# Design review: a minibinder against Transposase

The target is Transposase; the sequence used may be only one domain of it.

Target sequence: MPPRNEALPTVMRRLAAGKMLMEGASVSDVAAQLHISENTVRKYRALMNEGGLESLRQMSVGGRSSVLDEAAMEWIAAALRGPASIHGFPSDAWTSNRLRELIRSRFGVSYSRVYTWQIATNLGLGHRLTKSRK

Starting binder, 93 residues: SPAEEVLASLSPELLAELKALFQRAYEVIIGAEGRGSLSEAEKAEALSLFRQIRDRAGTDALSLLMQRFPFESDEERAFFERTFEEVWFAGED

The predicted pose of the binder on its target:
């Protein structure tokens, strides 16, 4: 995760890179100006070519997207405190994969297992996730 | 937040040791980034380092160390996290 007090948030830096590339800036100039690697700039250029600036805005790390508000987090916490079977899983245990599926089915977003696990940690409920479905 | 207290409860010496273990795992994983995957030996070394962190401070500490790690780019974080998923969640459906 980039430092919190960088001059631009990560999304804003990606959009700034896209605008510079649209205006004809070289990969090296973008990298130097925004303090990111040339490889990162080339990835942003590829995304720009596929779907324009909106691709850069919606880019996620590990499949992450930012759609869950505080109410969604509280709902997830309540689900984790109870058994997974209430939510249609064949046993009571929670795993990162089951929590990921819960979030996808309820909120329509697809997160990685790592990010899903981090959500549980940040709710104080990481202990509810096991590696075993049993 | 209750999660923030996990790292705050650790002695500075223990926290520094855990950060060093995590840094070593980062070096193993990112050293393989150019190949697109890790060798079996590299996976085993990374997993061993993550297990040492869990055994000494719990899975929440490992989760927080990863969340706060200063990855150089979104691409680097993605490769690290994908690799972590392959080794840590092996056997989970």
């Amino acid at each position: 995760m980039p430092p919190r007090n960088e001059a631009l948030p990560t999304v804003m830096r990606r959009l700034a890179a896209g605008k510079m590339l649209m205006e004809g800036a070289s990969v090296s100039d973008v990298a130097a100006q925004l303090h990111i690697s040339e490889n990162t700039v080339r990835k942003y250029r590829a995304l720009m070519n596929e779907g324009g600036l909106e691709s850069l805005r919606q880019m996620s790390v590990g499949g992450r997207s930012s759609v869950l508000d505080e109410a969604a987090m509280e709902w997830i916490a309540a689900a984790l405190r109870g058994p997974a079977s209430i939510h249609g899983f064949p046993s009571d245990a929670w795993t990162s994969n089951r929590l990921r599926e819960l979030i996808r089915s309820r909120f329509g977003v697809s997160y990685s297992r790592v990010y899903t696990w981090q959500i549980a940690t940040n709710l104080g409920l990481g202990h509810r996730l096991t590696k075993s479905r049993k | 937040s209750p999660a923030e207290e996990v790292l705050a409860s650790l002695s500075p010496e223990l926290l520094a040791e855990l950060k060093a273990l995590f840094q070593r795992a980062y070096e193993v994983i990112i050293g393989a980034e150019g190949r697109g995957s890790l060798s079996e030996a590299e996976k085993a070394e990374a997993l061993s380092l993550f297990r040492q962190i869990r055994d000494r401070a719990g899975t929440d500490a490992l989760s927080l160390l990863m969340q706060r790690f200063p990855f150089e780019s979104d691409e680097e974080r993605a490769f690290f996290e994908r690799t972590f998923e392959e080794v840590w969640f092996a056997g989970e459906d």

The structures are model-generated and the binding effects are predictions scored from those modelled interfaces, so nothing here has been measured.

1. The first mutant carries Phe89Ala, near the end of the binder's last helix. Its predicted target affinity is far lower than that of the working design, which at this point is the starting binder. Phe89 lies against the target's Ser96, Arg113, Val114 and Trp117. With Ala89 the model no longer places the residue with confidence, so no replacement contacts can be read. The likely reason is size: alanine is too small to fill the space of an aromatic ring. The working design stays as it was.

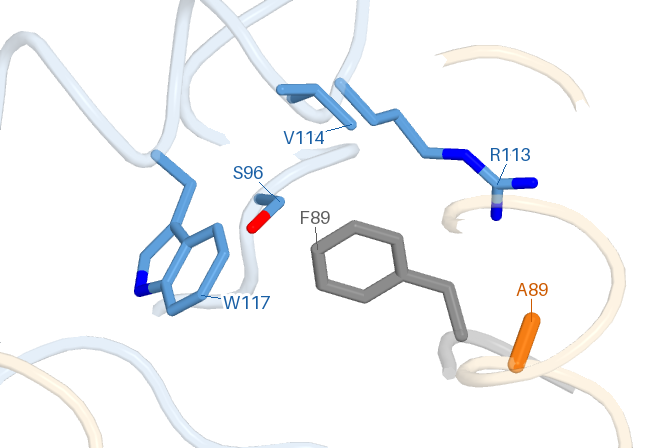
Phe89Ala, with the mutant laid onto the earlier design's pose: old side chain gray, new one orange, and target residues Ser96, Arg113, Val114 and Trp117 blue. In every panel, a dashed line is a polar contact in that particular model; the description keeps to bonds found in a majority of the models.

2. The next mutant combines Glu75Asp and Phe89Tyr, both in the last helix. There is reason to expect weaker binding to the target than the working design gives. Glu75 packs against the target's Lys43, and the shorter Asp75 has no lasting contact. Tyr89 gains a hydrogen bond to Ser96 and still touches Arg113, but it loses Val114 and Trp117. The binder also shifts: Asp60 now reaches Gly126, while Glu92 leaves Thr95. A polar hydroxyl may suit the greasy side of this site poorly, though the two mutations cannot be separated. Neither is kept.

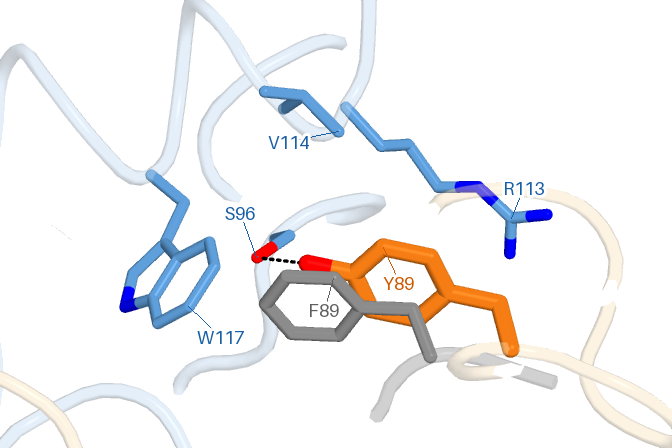
Phe89Tyr beside target residues Ser96, Arg113, Val114 and Trp117.

3. This mutant pairs Leu62Ile, in the fourth helix, with Arg77Asn, in the last. Our model suggests that the pair hinders recognition of the target. In the working design Leu62 packs on the target's Trp117, and Arg77 sits near Arg64, a residue of the same charge. Neither new side chain is placed confidently. Removing a like-charge neighbor might have been expected to help, so the contacts do not explain the result, and the pair leaves open which mutation is responsible. Both are dropped.

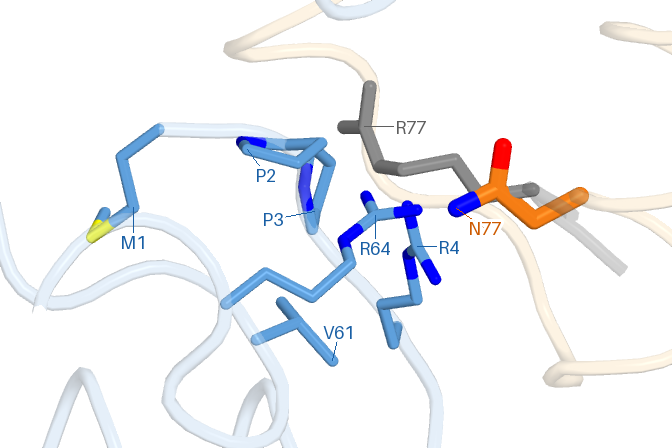
Arg77Asn, with target residues Met1, Pro2, Pro3, Arg4, Val61 and Arg64.

4. Here Gln67Leu, in the fourth helix, comes together with Phe89Gln. The two leave a much weaker binder, by prediction. Gln67 packs on the target's Gln118 and hydrogen-bonds to Asn122; Phe89 has the four-residue contact described above. Both replacements lack a reliable modelled position. The swap probably puts the wrong character at each place, since leucine's side chain cannot hydrogen-bond and glutamine has no aromatic ring, but the share of each is unknown. The working design is unchanged.

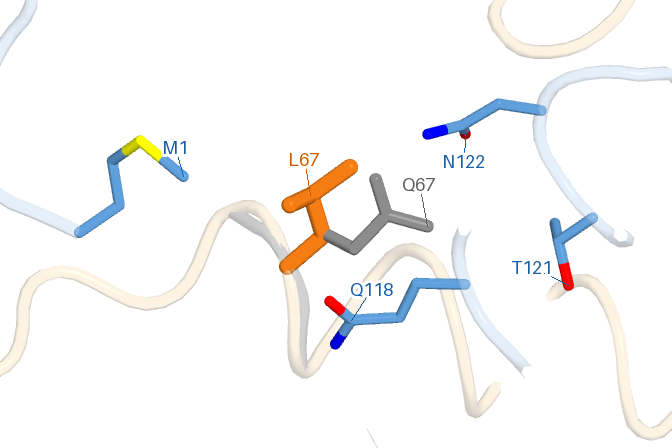
Gln67Leu, with the mutant laid onto the earlier design's pose, near target residues Met1, Gln118, Thr121 and Asn122.

5. A single mutation follows, Glu85Asp, in the middle of the last helix. Predicted target affinity is higher than for the working design. Glu85 packs on the target's Arg113 and Val114, and its side chain hydrogen-bonds to the backbone of both. Asp85 gives up those contacts for a salt bridge with Arg113. The charge is the same and the side chain is shorter, so the gain may come from a more direct pairing with the arginine. Asp85 is carried forward into the working design.

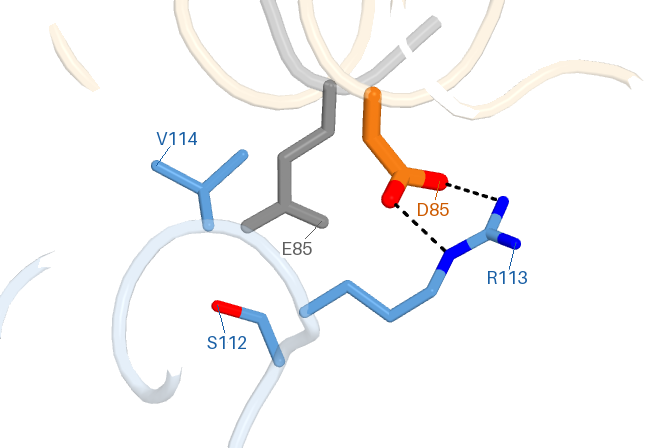
Glu85Asp beside target residues Ser112, Arg113 and Val114.

6. Asp93Tyr changes the binder's last residue, in the loop after the final helix. There is reason to expect much weaker binding to the target. Asp93 makes only slight contact with the target's Asn97, and Tyr93 makes similarly slight contact with Arg113. The larger changes are elsewhere: Asp60 loses its hydrogen bond to Thr121, and the backbone of Trp88 loses its hydrogen bond to Lys131. Losing a negative charge beside a basic surface may contribute. Asp93 stays.

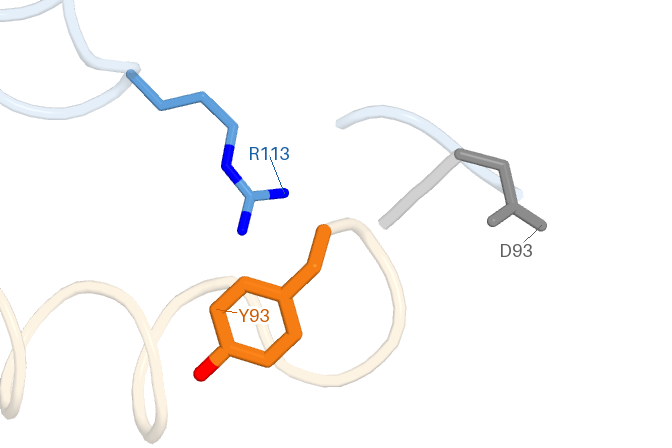
Asp93Tyr, with the old binder laid onto the new pose, and target residue Arg113.

7. Asp74His and Glu81Trp, both in the last helix, are tried together. Our model suggests that they strongly hinder recognition of the target. Asp74 hydrogen-bonds to the target's Ser60, and His74 has no lasting contact. Glu81 forms a salt bridge with Arg64 and packs on Val114; Trp81 instead covers Val114, Tyr115 and Gln118. The binder shifts, and Asp85 now packs on Val114. Trp81 touches more of the target, yet that does not appear to repay the lost acidic contacts. Neither mutation is kept.

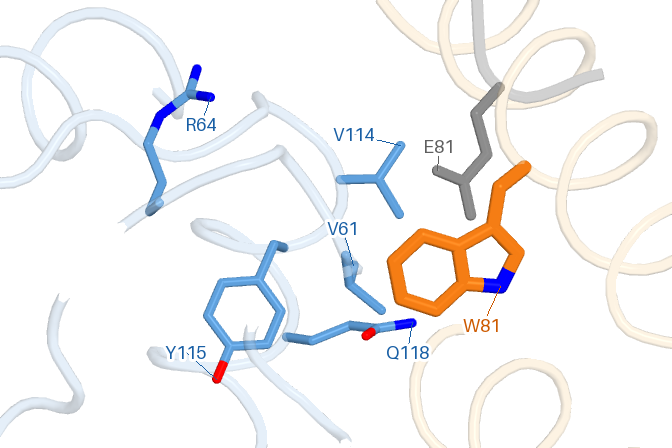
Glu81Trp among target residues Val61, Arg64, Val114, Tyr115 and Gln118.

8. Gln67Leu returns, this time with Glu92Arg in the C-terminal loop. The combination leaves a far weaker binder, according to the model. Gln67 again starts with its contact to the target's Gln118 and hydrogen bond to Asn122. Glu92 lies lightly against a stretch that includes Arg113 and Lys131. Neither replacement is placed with confidence. Arg92 would bring positive charge to a positively charged area, a plausible source of trouble, although Gln67Leu may share the blame. The working design stands.

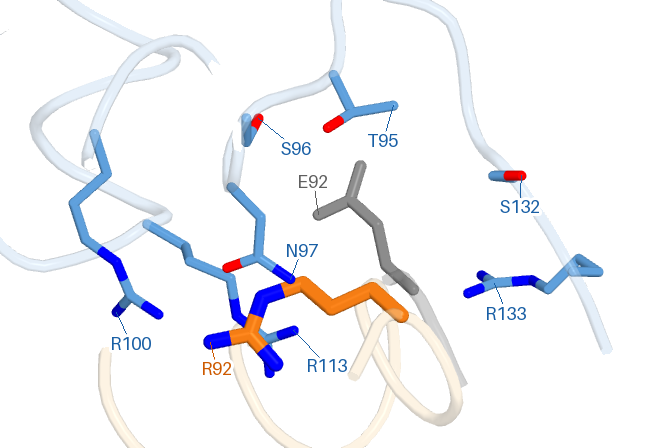
Glu92Arg, with the mutant laid onto the earlier design's pose, and target residues Thr95, Ser96, Asn97, Arg100, Arg113, Ser132 and Arg133.

9. This mutant has Arg51Asp, in the third helix, and Asp60Glu, at the start of the fourth. Its predicted target affinity is higher than the working design's. Arg51 has no lasting contact, whereas Asp51 forms a salt bridge with the target's Lys131. Asp60 gives up a hydrogen bond to Thr121, and Glu60 only grazes Thr121 and Gly124. Glu92 gains a side-chain hydrogen bond to the backbone of Asn97, while Leu64 loses Thr121 and Trp88 loses its backbone hydrogen bond to Lys131. The new salt bridge is the likeliest benefit, but the pair was not split. Both mutations are carried forward.

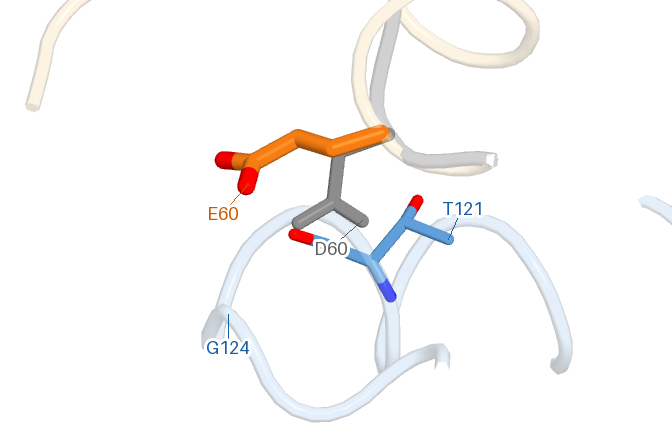
Asp60Glu, with the old binder laid onto the new pose, near target residues Thr121 and Gly124.

10. Leu64Glu, in the fourth helix, is joined by Pro70Glu, in the loop before the last helix. There is reason to expect weaker binding to the target. Leu64 touches the target's Asn122 only lightly, and so does Glu64. Pro70 brushes Thr10 and Arg13, while Glu70 has no lasting contact. These differences are too small to explain the result, and the two mutations cannot be told apart. Both are left out.

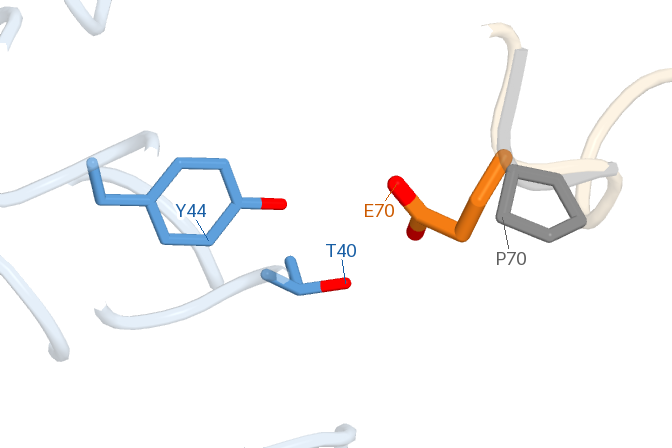
Pro70Glu, with the old binder laid onto the new pose, and target residues Thr40 and Tyr44.

11. Glu92His is tried alone in the C-terminal loop. Our model suggests that it severely hinders recognition of the target. Glu92 now packs on the target's Thr95 and Ser96, and its side chain hydrogen-bonds to the backbone of Ser96 and Asn97. His92 keeps none of this and offers only a backbone hydrogen bond to Ser132. Glu60 gains Gly126 and the backbone of His127, and Leu64 regains Thr121, but Asp85 stops packing on Arg113. The lost acidic side chain seems to matter more than those gains. Glu92 remains.

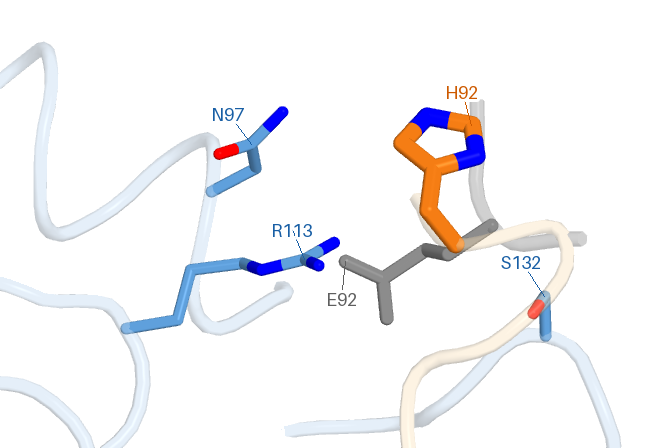
Glu92His, with the old binder laid onto the new pose, and target residues Asn97, Arg113 and Ser132.

12. Lys19Arg, in the second helix, is combined with Glu92Lys. Together they leave the binder far weaker, by prediction. Residue 19 has no lasting target contact before or after. Lys92 loses the packing and hydrogen bonds of Glu92 and only grazes the target's Ser132. The binder shifts, with the same gains at Glu60 and Leu64 and the same loss at Asp85 as with His92. Reversing the charge at position 92 is the likelier cause, since residue 19 lies away from the contacts. Neither mutation is kept.

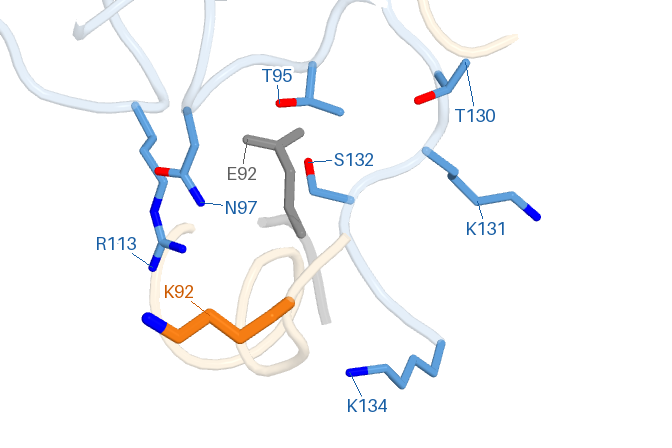
Glu92Lys among target residues Thr95, Asn97, Arg113, Thr130, Lys131, Ser132 and Lys134.

13. Glu92Leu puts an uncharged, greasy side chain at the same position. Predicted target affinity falls far below that of the working design. Leu92 skims the target's Ser132 and makes none of the contacts that Glu92 has with Thr95, Ser96 and Asn97. Glu60 and Leu64 again pick up contacts with Gly126, His127 and Thr121. Leucine's side chain can neither hydrogen-bond nor carry charge, which probably explains much of the loss. The working design keeps Glu92.

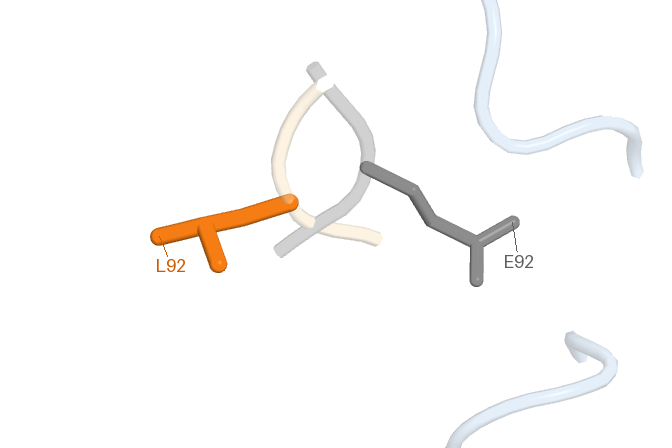
Glu92Leu, with the old binder laid onto the new pose; no target residue is close enough to be drawn.

14. Arg77Lys is a conservative mutation in the last helix. There is reason to expect binding to the target that is neither stronger nor weaker. Arg77 has no lasting contact in the current working design. Lys77 comes near the target's Arg64, which has the same charge, and the binder shifts somewhat. Since the charge at position 77 is unchanged, a small effect is unsurprising. The mutation is not adopted.

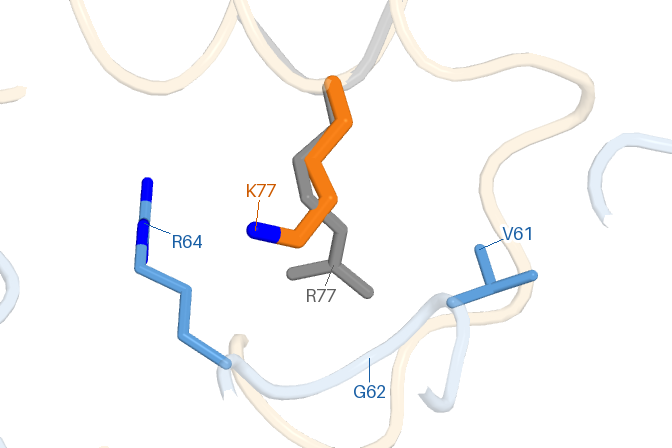
Arg77Lys, with the old binder laid onto the new pose, near target residues Val61, Gly62 and Arg64.

15. Glu5Ala, in the first helix, is paired with Glu92Asp. Our model suggests that this mutant hinders recognition of the target. Position 5 has no lasting target contact with either residue. Asp92 keeps the negative charge but packs on the target's Ser132, losing Glu92's contacts with Thr95, Ser96 and Asn97. Asp92 may simply be too short to hold them, though Glu5Ala cannot be ruled out as a contributor. Both positions keep their glutamates.

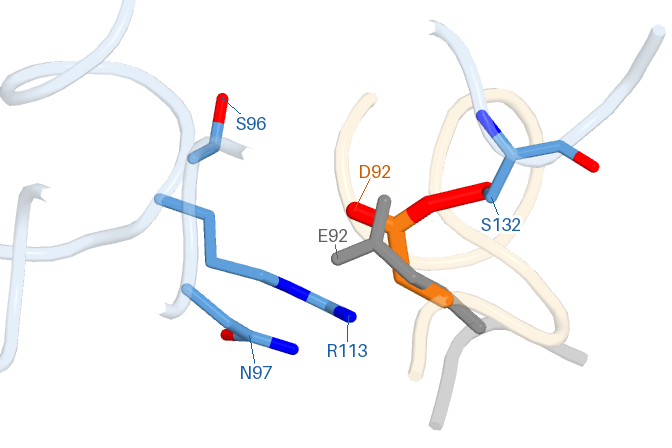
Glu92Asp, with the old binder laid onto the new pose, and target residues Ser96, Asn97, Arg113 and Ser132.

16. Lys19Arg now appears by itself. It leaves, by prediction, an equally good binder. Neither side chain has a lasting target contact, although the modelled pose shifts. The charge is kept at a position away from the interface, which fits the lack of effect. This also makes Glu92Lys the main suspect in the earlier mutant that combined the two. Lys19 is retained.

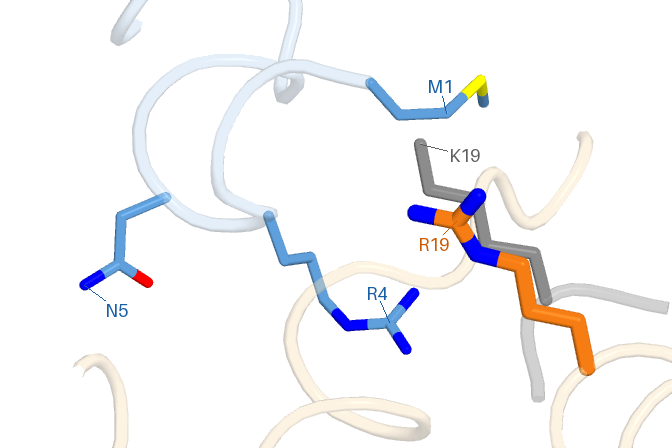
Lys19Arg, with target residues Met1, Arg4 and Asn5.

17. Arg54Glu reverses a charge in the third helix, one turn along from Asp51. Predicted target affinity is higher than for the working design. Arg54 sits close to the target's Lys131, positive against positive; Glu54 forms a salt bridge with it. The binder shifts, and the backbone of Trp88 gains a hydrogen bond to Arg133. Turning repulsion into attraction is the simplest explanation. Glu54 is carried forward.

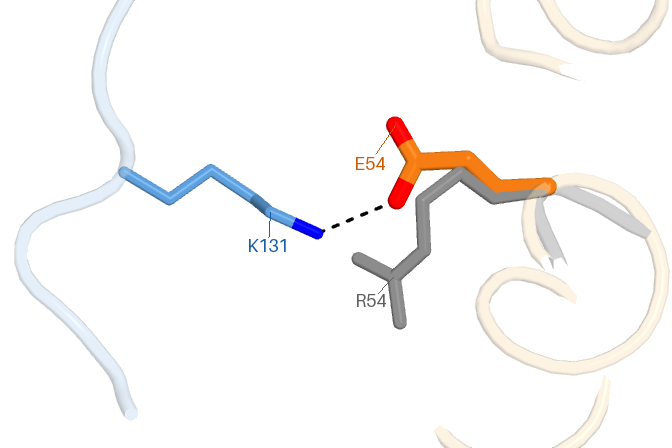
Arg54Glu, with the old binder laid onto the new pose, and target residue Lys131.

18. Glu92Lys is tested alone on the updated working design. There is reason to expect weaker binding to the target. Glu92 packs on the target's Thr95, and its side chain hydrogen-bonds to the backbone of Ser96 and Asn97; Lys92 only brushes Arg113 and Ser132. Asp93 gains a hydrogen bond to Thr95, and the backbone of Phe89 gains one to Ser132, but these do not appear to compensate. A positive charge near Arg113 is probably unwelcome. The mutation is rejected.

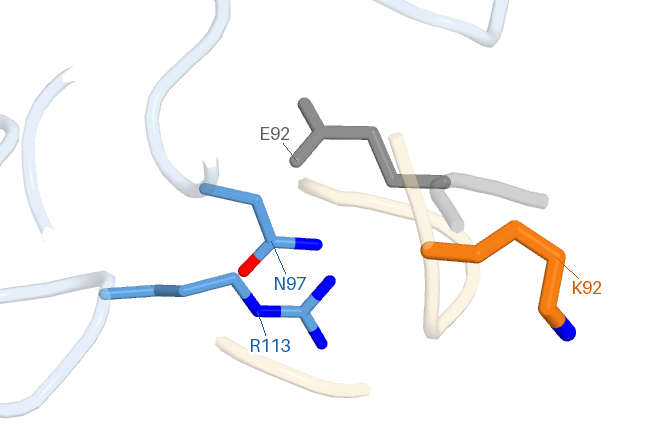
Glu92Lys, with the old binder laid onto the new pose, near target residues Asn97 and Arg113.

The best design overall is therefore the starting binder with Arg51Asp, Arg54Glu, Asp60Glu and Glu85Asp, and its predicted binding is far stronger than the start's.

Final binder: SPAEEVLASLSPELLAELKALFQRAYEVIIGAEGRGSLSEAEKAEALSLFDQIEDRAGTEALSLLMQRFPFESDEERAFFERTFDEVWFAGED

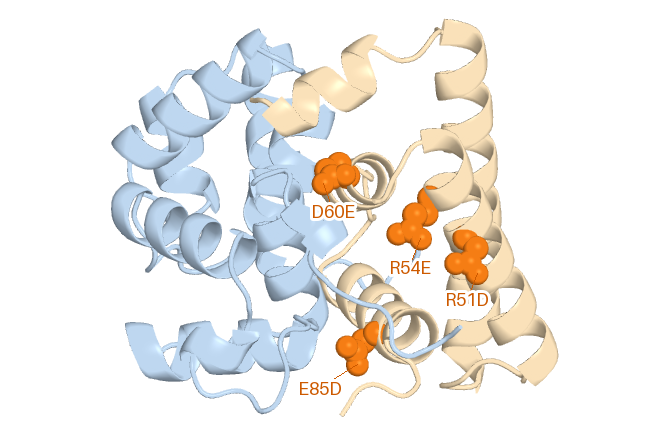
The whole final complex, target pale blue and binder pale orange, with the side chains that differ from the start as orange spheres.

What this target wants, as far as the predictions go, is a greasy center with acids around it. The center is the target's Trp117, where Leu62, Ser63, Met66, Phe84 and Phe89 of the binder gather. Position 89 favors phenylalanine: alanine alone is much worse, and tyrosine and glutamine also lose, though each came with a second mutation. Leu62 is best left alone, but its only test was also a paired one.

Around that center the target is basic, and the predictions favor acids facing it. In the final model Asp51 pairs with Arg133, Glu54 with Lys131 and Asp85 with Arg113. The evidence is cleanest for Glu54 and Asp85, which were tested singly; Asp51 arrived with Glu60, so their shares are unknown.

Position 92 wants glutamate specifically, long enough and acidic enough to reach the backbone of Ser96 and Asn97. Histidine, leucine and lysine each lose when tested alone, and arginine and aspartate lose in pairs. Asp93 should not become tyrosine. Gln67 is best kept for Gln118 and Asn122, with some doubt, because leucine there was only tried in company. The same caution applies to replacing Glu81 with tryptophan.

Lys19Arg and Arg77Lys change little, so those positions offer room for conservative mutations but little prospect of gain from them. In short, the predictions favor keeping the aromatic contact at 89 and the glutamate at 92, placing acids opposite the target's lysines and arginines, and avoiding new positive charge beside them.